Q: What is the target, and where does the binder sit?

A: The target is HigA from Enterobacterales, the antitoxin of a toxin-antitoxin pair. A nanobody is modelled against a largely helical surface that mixes hydrophobic and charged side chains. Every structure and effect discussed here is a computed prediction, plausible but untested by experiment.

Q: Here are the sequences, each numbered sequentially rather than by an antibody scheme.

Target: MTANAARAVKATRELVNAVPFLGGSDSEDDYREALELVEYLIEEDDTNPLIDFLASRIAEYENNNEKFAEFDKAVAAMPVGVALLRTLIDQHNLTYADLKNEIGSKSLVSQILSGQRSLTISHIKALSARFGVKPEWFL

Starting nanobody: EVQLVESGGGLVQPGRSLTLSCAASGFTYRIIFMGWYRQAPGKQRELVAAIVLGKLLYADSVKGRFTISRDNAKNSIYLQMNSLRPEDTALYYCAAGDFSPNFKLYWGQGTQVTVSS

Predicted starting complex, target first:
């Protein structure tokens, strides 16, 4: 029970001094540095157990932060079809004007992507035919 | 800086299995699209499987053989590929995009899967 406890405590304090985010810091700067550290470790030492520790703390911070809670509500309100449409537009390097035949004006495309207007069944059928994807993927 | 790192590719015999992994980092907010694409020589890149706001999508050519799953704590997705066929031979790419006004799809470097006797 007491073996190596002093060494573990000392090592933990040194780690928290270097990476305050693991010690419970809620500062945005420390969060951003923790994200950068995970990125570095994935590239340079992808078996490092610090990756898992950081990932757990990052998830906790994001789930409890009011700013990320607001984004989570916005994401939950986004229709799957809008997320898929955004992906298809970027995947194929399209402009909004390139969807004239499937949806309509640039303004209508913008309104659909912002959630002001909904995709109709007619839009979904046309998009499915053009991109070779299933209509139900938009639902 | 956004990074997507694929791993798990290799040479396998027909009928065998592989698991591909993709670790995402550097995204500012929640990832709303994450998926696997593949490109065989001389062919267009095609979507194999994806997770879109929690909904699982599969190409008909892999449905029933491939399974996509996600580990939210590690911001990682996996592609379990069973009953592999020679036509599954391709460079497999991970792609992801987050919730932002100017959505952009980010791509990994790719991992080669070769299915051959």
């Amino acid at each position: 029970m007491t073996a190596n406890a002093a060494r573990a405590v000392k090592a933990t304090r040194e780690l928290v001094n270097a990476v305050p985010f693991l010690g419970g810091s809620d500062s945005e700067d420390d969060y951003r540095e923790a994200l950068e550290l995970v990125e570095y470790l994935i590239e340079e030492d992808d078996t490092n157990p610090l990756i898992d520790f950081l990932a757990s703390r990052i998830a906790e911070y994001e789930n409890n932060n009011e700013k990320f809670a607001e984004f989570d509500k916005a994401v939950a309100a986004m229709p799957v079809g809008v997320a898929l449409l955004r992906t298809l537009i970027d995947q194929h390097n399209l402009t909004y004007a390139d969807l004239k035949n499937e949806i309509g004006s640039k303004s209508l495309v913008s309104q659909i992507l912002s959630g002001q207007r909904s995709l109709t069944i007619s839009h979904i059928k046309a998009l499915s035919a053009r991109f070779g994807v299933k209509p139900e993927w938009f639902l | 800086e956004v990074q997507l790192v694929e791993s798990g590719g290799g040479l396998v015999q027909p009928g065998r299995s592989l698991t591909l992994s993709c670790a995402a980092s550097g995204f500012t907010y929640r990832i709303i699209f994450m998926g696997w694409y593949r490109q065989a020589p001389g062919k267009q890149r095609e979507l194999v499987a994806a997770i879109v706001l929690g909904k699982l999508l599969y190409a008909d050519s892999v449905k029933g053989r491939f399974t996509i799953s996600r580990d939210n704590a590690k911001n990682s997705i996996y592609l379990q590929m069973n009953s592999l066929r020679p036509e599954d031979t391709a460079l497999y790419y991970c792609a992801a995009g987050d919730f932002s006004p100017n959505f952009k799809l980010y791509w990994g470097q790719g991992t080669q899967v070769t299915v051959s006797s």

What does the binder substitution Tyr29Arg do?

A: Tyr29, in CDR1, rests against the target's Phe71. Predicted affinity is essentially unchanged, so the starting design remains the template, the best design so far. The pose shifts and Arg29 finds no lasting partner, suggesting that the ring contact contributes little.

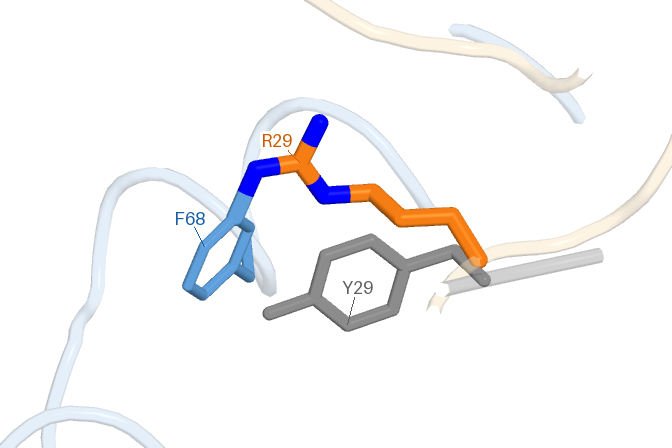
Tyr29Arg near target Phe68, with the old side chain gray, the new one orange and target residues blue. In every panel, a dashed line is a polar contact in that particular model; the text goes by what most predictions agree on, which may be fewer bonds.

Q: What about Ile32Val/Phe103Asp?

A: Ile32 in CDR1 touches target Val75 and Met78, while Phe103 in CDR3 lies across target Arg86, Thr87 and Asp90. This variant is far less likely to bind, by the model, and has no reliable pose. A carboxylate beside Asp90 could be repelled, but either substitution may be responsible.

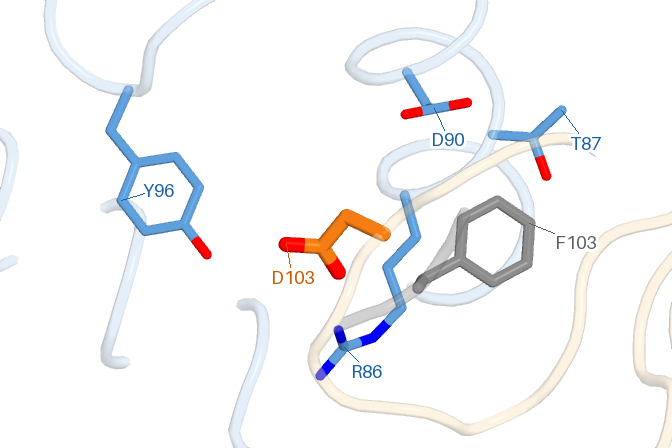
Phe103Asp overlaid on the template pose, with target Arg86, Thr87, Asp90 and Tyr96.

Q: And Leu105Gln?

A: Leu105 in CDR3 nestles against target Thr87, Asp90 and Gln91, and its backbone hydrogen-bonds to Asp90. Glutamine is predicted to destabilize the complex severely. No dependable pose emerges, so perhaps this spot needs nonpolar packing despite its polar neighbors.

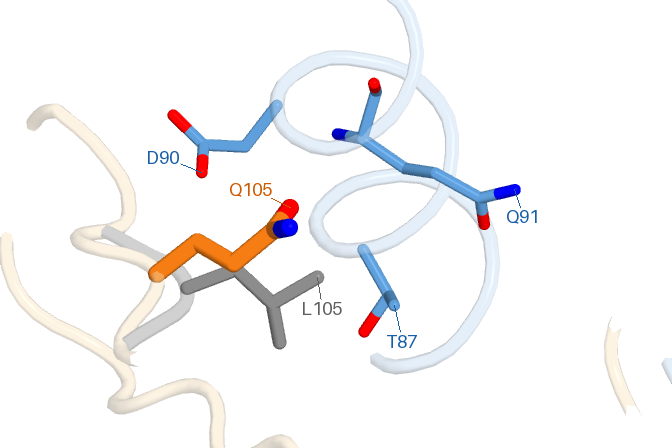
Leu105Gln overlaid on the template pose, with target Thr87, Asp90 and Gln91.

Q: How does Thr28Ile/Phe33Ser fare?

A: Both are in CDR1, where Thr28 has no regular partner and Phe33 leans on target Thr87. Predicted affinity falls steeply, and the nanobody's placement becomes uncertain. Losing the ring is a plausible cause, though the pair cannot establish that.

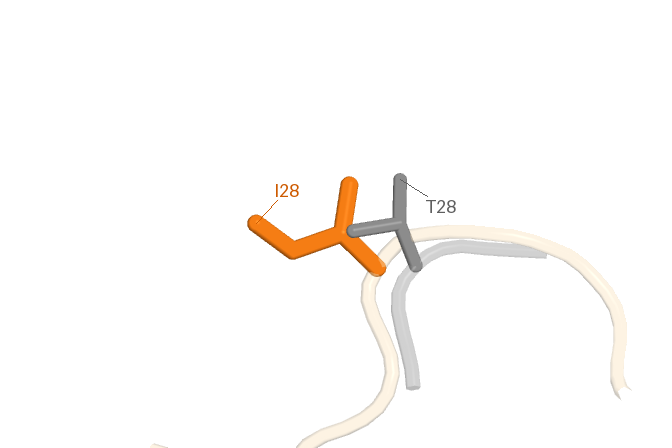
Thr28Ile overlaid on the template pose, with no target residue close enough to draw.

Q: What happens with Phe103Lys?

A: This replaces the ring covering target Arg86, Thr87 and Asp90. The variant is expected to be a much weaker binder, with no trustworthy pose. Although lysine could in principle pair with Asp90, the patch seems to prefer a broad, uncharged face.

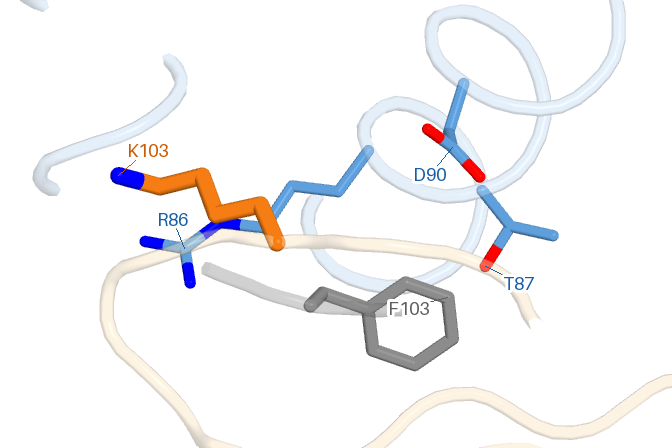
Phe103Lys beside target Arg86, Thr87 and Asp90.

Q: And Phe33His?

A: Histidine puts a different ring where Phe33 meets target Thr87. It is predicted to diminish binding greatly, leaving the pose unresolved. A smaller, more polar ring apparently cannot reproduce the phenyl group's packing.

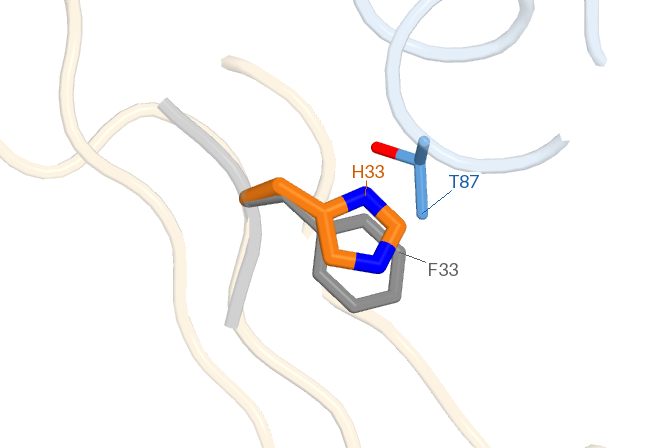
Phe33His overlaid on the template pose, with target Thr87.

Q: What does Leu53Thr/Leu105His do?

A: Leu53 in CDR2 contacts target Met78, Val80 and Ala83, and Leu105 meets target Thr87, Asp90 and Gln91. The model finds binding far less likely and settles on no clear arrangement. Both leucines become more polar, probably costing hydrophobic packing, but their effects cannot be separated.

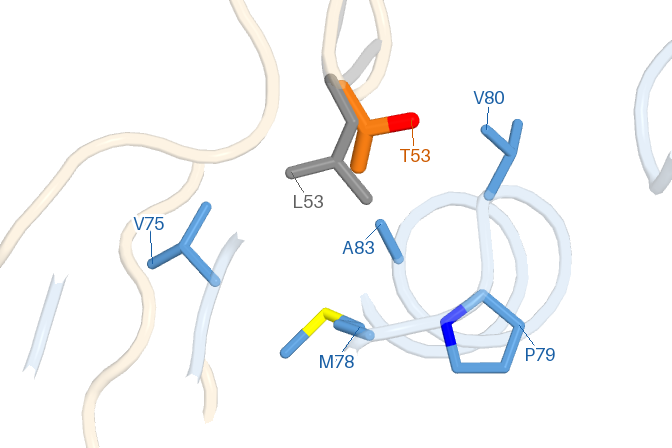
Leu53Thr overlaid on the template pose, with target residues including Met78, Val80 and Ala83.

Q: What about Thr28Phe/Asp98Ala?

A: Neither Thr28 nor CDR3's Asp98 consistently touches the target. Together, the substitutions are predicted to stabilize the complex, and this variant becomes the template. Phe28 reaches target Arg32 and Leu35, while Ala98 has no steady partner. Elsewhere, binder Ile32 gains packing with target Ala83, and binder Asp60 with target Lys134. The added contact surface may help, but so may removing a charge.

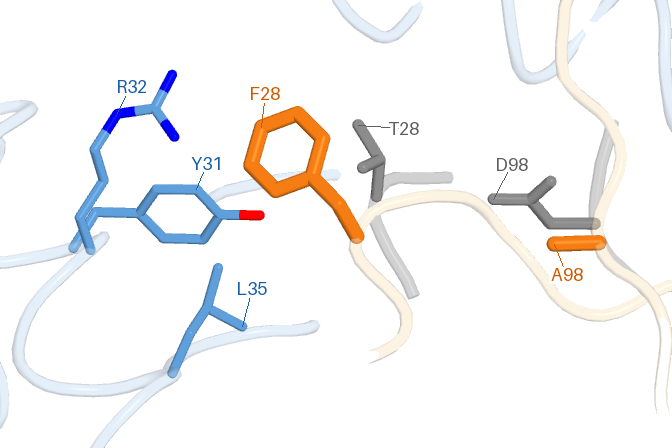
Thr28Phe/Asp98Ala with target Tyr31, Arg32 and Leu35.

Q: And Pro101Trp?

A: Pro101 in CDR3 makes no lasting target contact. Predicted affinity rises, and the substitution joins the template. In a shifted pose, Trp101 lies against target Leu35, Val38 and Ile42, and binder Phe99 reaches target Arg86. The large indole probably covers a hydrophobic helix face that proline cannot reach.

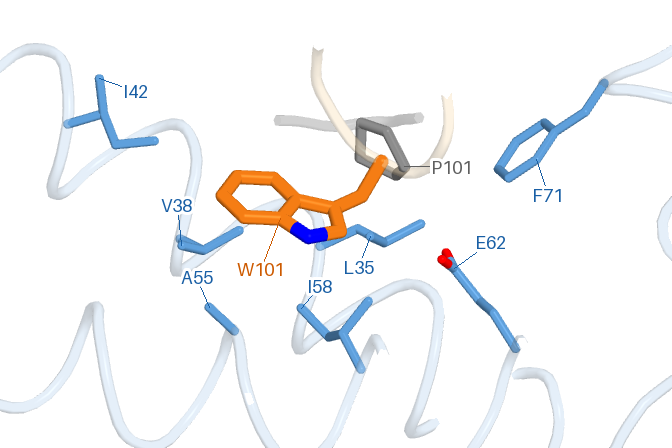
Pro101Trp with target residues including Leu35, Val38 and Ile42.

Q: How does Ile32Leu/Leu53Lys fare?

A: Ile32 now touches target Met78 and Ala83, and Leu53 touches those plus Val80. This variant is expected to be a weaker binder than the template. Leu32 keeps only Met78. Lys53 retains the leucine's partners and adds hydrogen bonds to the target backbone at Val75 and Ala76, which apparently do not compensate.

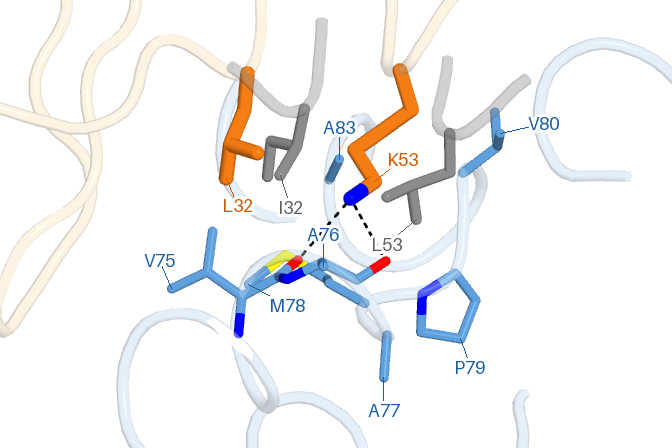
Ile32Leu/Leu53Lys with target residues including Val75, Ala76, Met78 and Ala83.

Q: And Ile32Leu alone?

A: The same isoleucine, against target Met78 and Ala83, gives way to its isomer. Predicted affinity falls. Leu32 meets target Val75 and Met78 but misses Ala83. Binder Arg30 gains target Phe68, while binder Trp101 loses target Leu35. Branching seems to matter here, and this substitution could explain the preceding result without Lys53 being harmful.

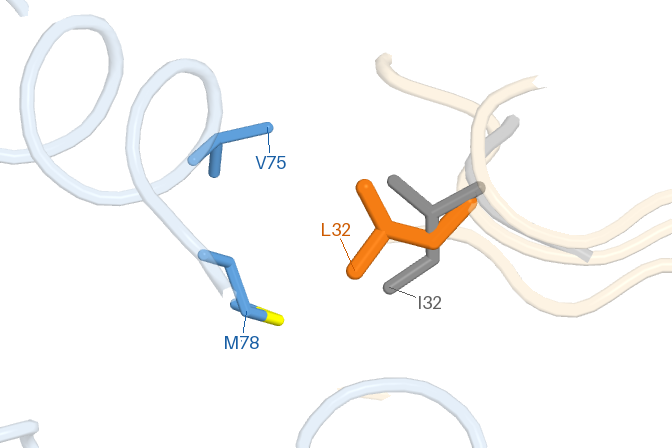
Ile32Leu beside target Val75 and Met78.

Q: What does Ser100Ala do?

A: Ser100 in CDR3 hydrogen-bonds to target Glu62. Predicted binding holds about level, and the template keeps serine. Ala100 only grazes target Glu62 and Phe71, so the hydrogen bond seems dispensable, perhaps because water competes for it.

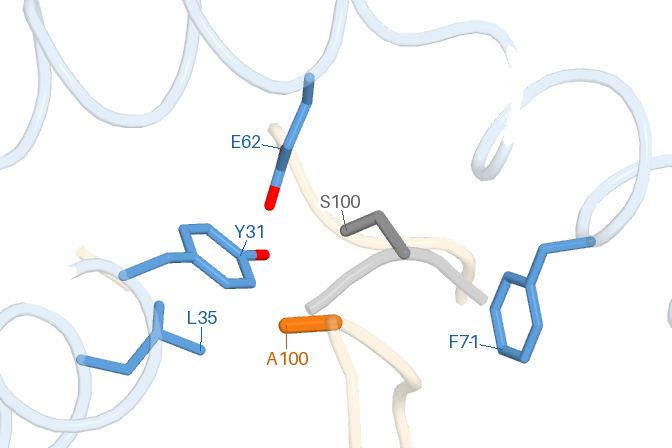
Ser100Ala with target Tyr31, Leu35, Glu62 and Phe71.

Q: What about Phe33Asn?

A: An amide replaces the ring on target Thr87. This is predicted to destabilize the complex greatly, and no credible pose remains. As with histidine, lost hydrophobic bulk is the likely cause.

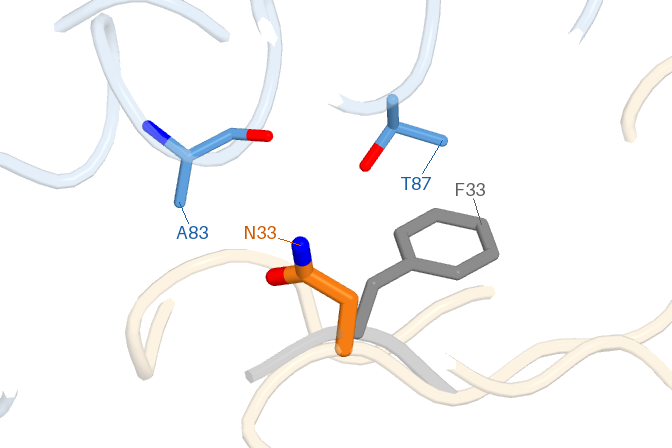
Phe33Asn overlaid on the template pose, with target Ala83 and Thr87.

Q: And Phe33Ser by itself?

A: The ring against target Thr87 gives way to a small hydroxyl side chain. Predicted affinity falls sharply, and the model cannot place the nanobody reliably. Serine probably leaves a gap, which may also account for the Thr28Ile/Phe33Ser result.

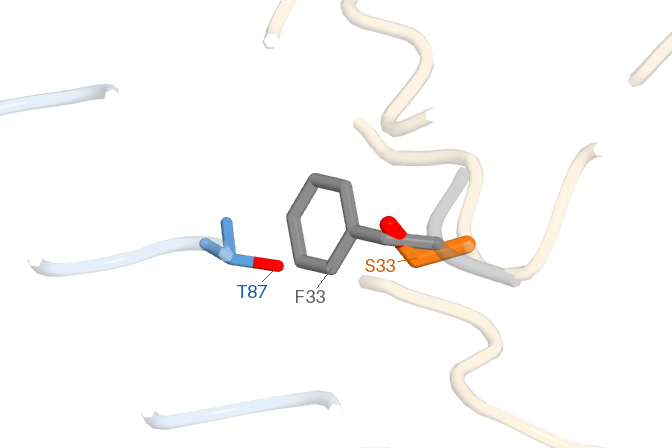
Phe33Ser overlaid on the template pose, with target Thr87.

Q: What happens with Leu105Ile?

A: Leu105 still sits against target Thr87, Asp90 and Gln91. With its isomer, the nanobody is expected to be a far weaker binder and lacks a well-defined pose. Hydrophobicity alone thus seems insufficient. Branching nearer the backbone may disturb the packing or the backbone hydrogen bond to Asp90.

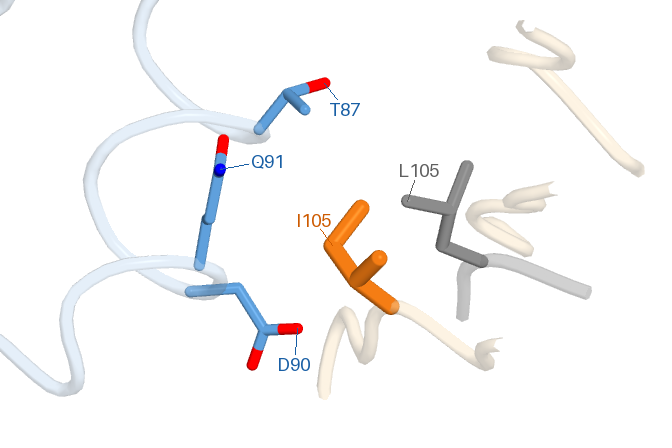
Leu105Ile beside target Thr87, Asp90 and Gln91.

Q: How does Phe28Ser/Trp101Val fare?

A: In the current template, Phe28 touches target Asn63, and Trp101 covers target Leu35, Val38 and Ile42. The pair is predicted to diminish binding. Neither smaller residue holds a contact, although binder Arg30 gains packing with target Asp72. Lost reach is a likely reason, with each position's share unknown.

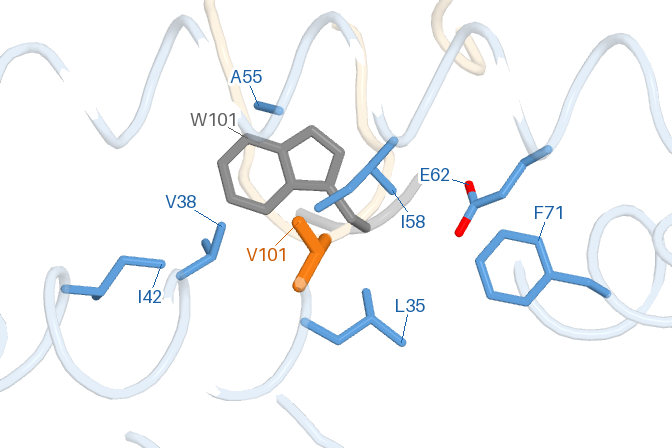
Trp101Val with target residues including Leu35, Val38 and Ile42.

Q: What does Tyr29Arg do on this template?

A: Here Tyr29 only brushes target Phe68. Arginine is predicted to boost binding and is carried forward. It lies along target Glu62, Phe68 and Phe71 and forms salt bridges with Glu62 and Asp72. The same substitution is neutral in the starting design, so the intervening changes probably bring these acids within reach.

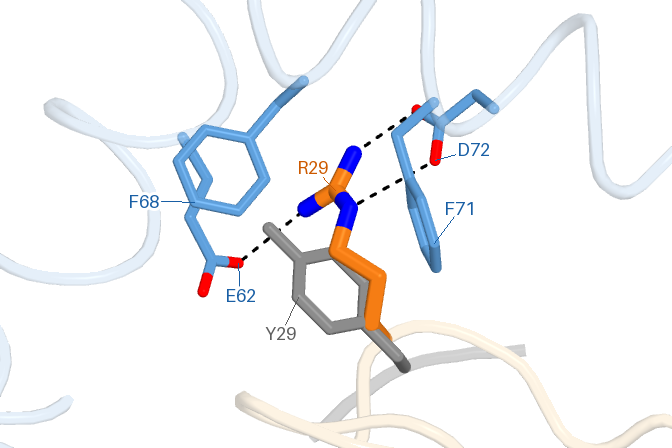
Tyr29Arg with target Glu62, Phe68, Phe71 and Asp72.

Q: Which design comes out best overall?

A: The one carrying Thr28Phe/Tyr29Arg/Asp98Ala/Pro101Trp. It is expected to be a much stronger binder than the starting nanobody, and its interface is modelled with confidence.

Its sequence: EVQLVESGGGLVQPGRSLTLSCAASGFFRRIIFMGWYRQAPGKQRELVAAIVLGKLLYADSVKGRFTISRDNAKNSIYLQMNSLRPEDTALYYCAAGAFSWNFKLYWGQGTQVTVSS

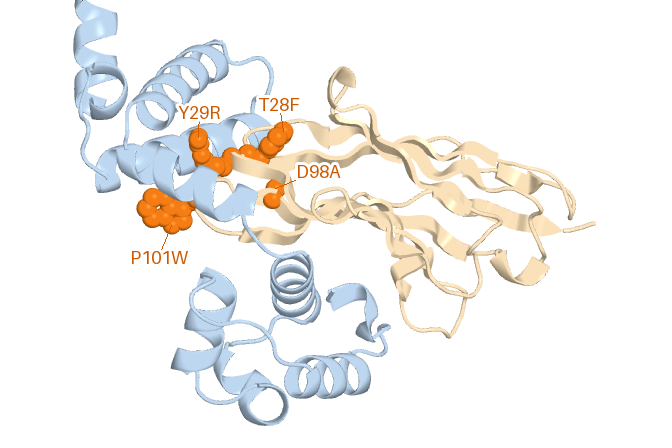
The whole complex, with the target pale blue, the binder pale orange and side chains that differ from the start as orange spheres.

Q: What does this target want from a binder?

A: The predictions favor closely fitted hydrophobic side chains around target Thr87: phenylalanine at binder positions 33 and 103, and leucine at 105. Binder Ile32, Leu53 and Phe99 cover the patch around target Met78, though only Ile32 is varied alone. Beyond that core, they favor a large aromatic at 101, near target Leu35, and, once the other substitutions are present, arginine at 29 between target Glu62 and Asp72. Phe28 and Ala98 are supported only as a pair, and neither holds a steady contact in the best design.

The predictions argue against smaller polar residues at 33, charge at 103, polar replacements at 105, and treating leucine and isoleucine as interchangeable at 32 or 105.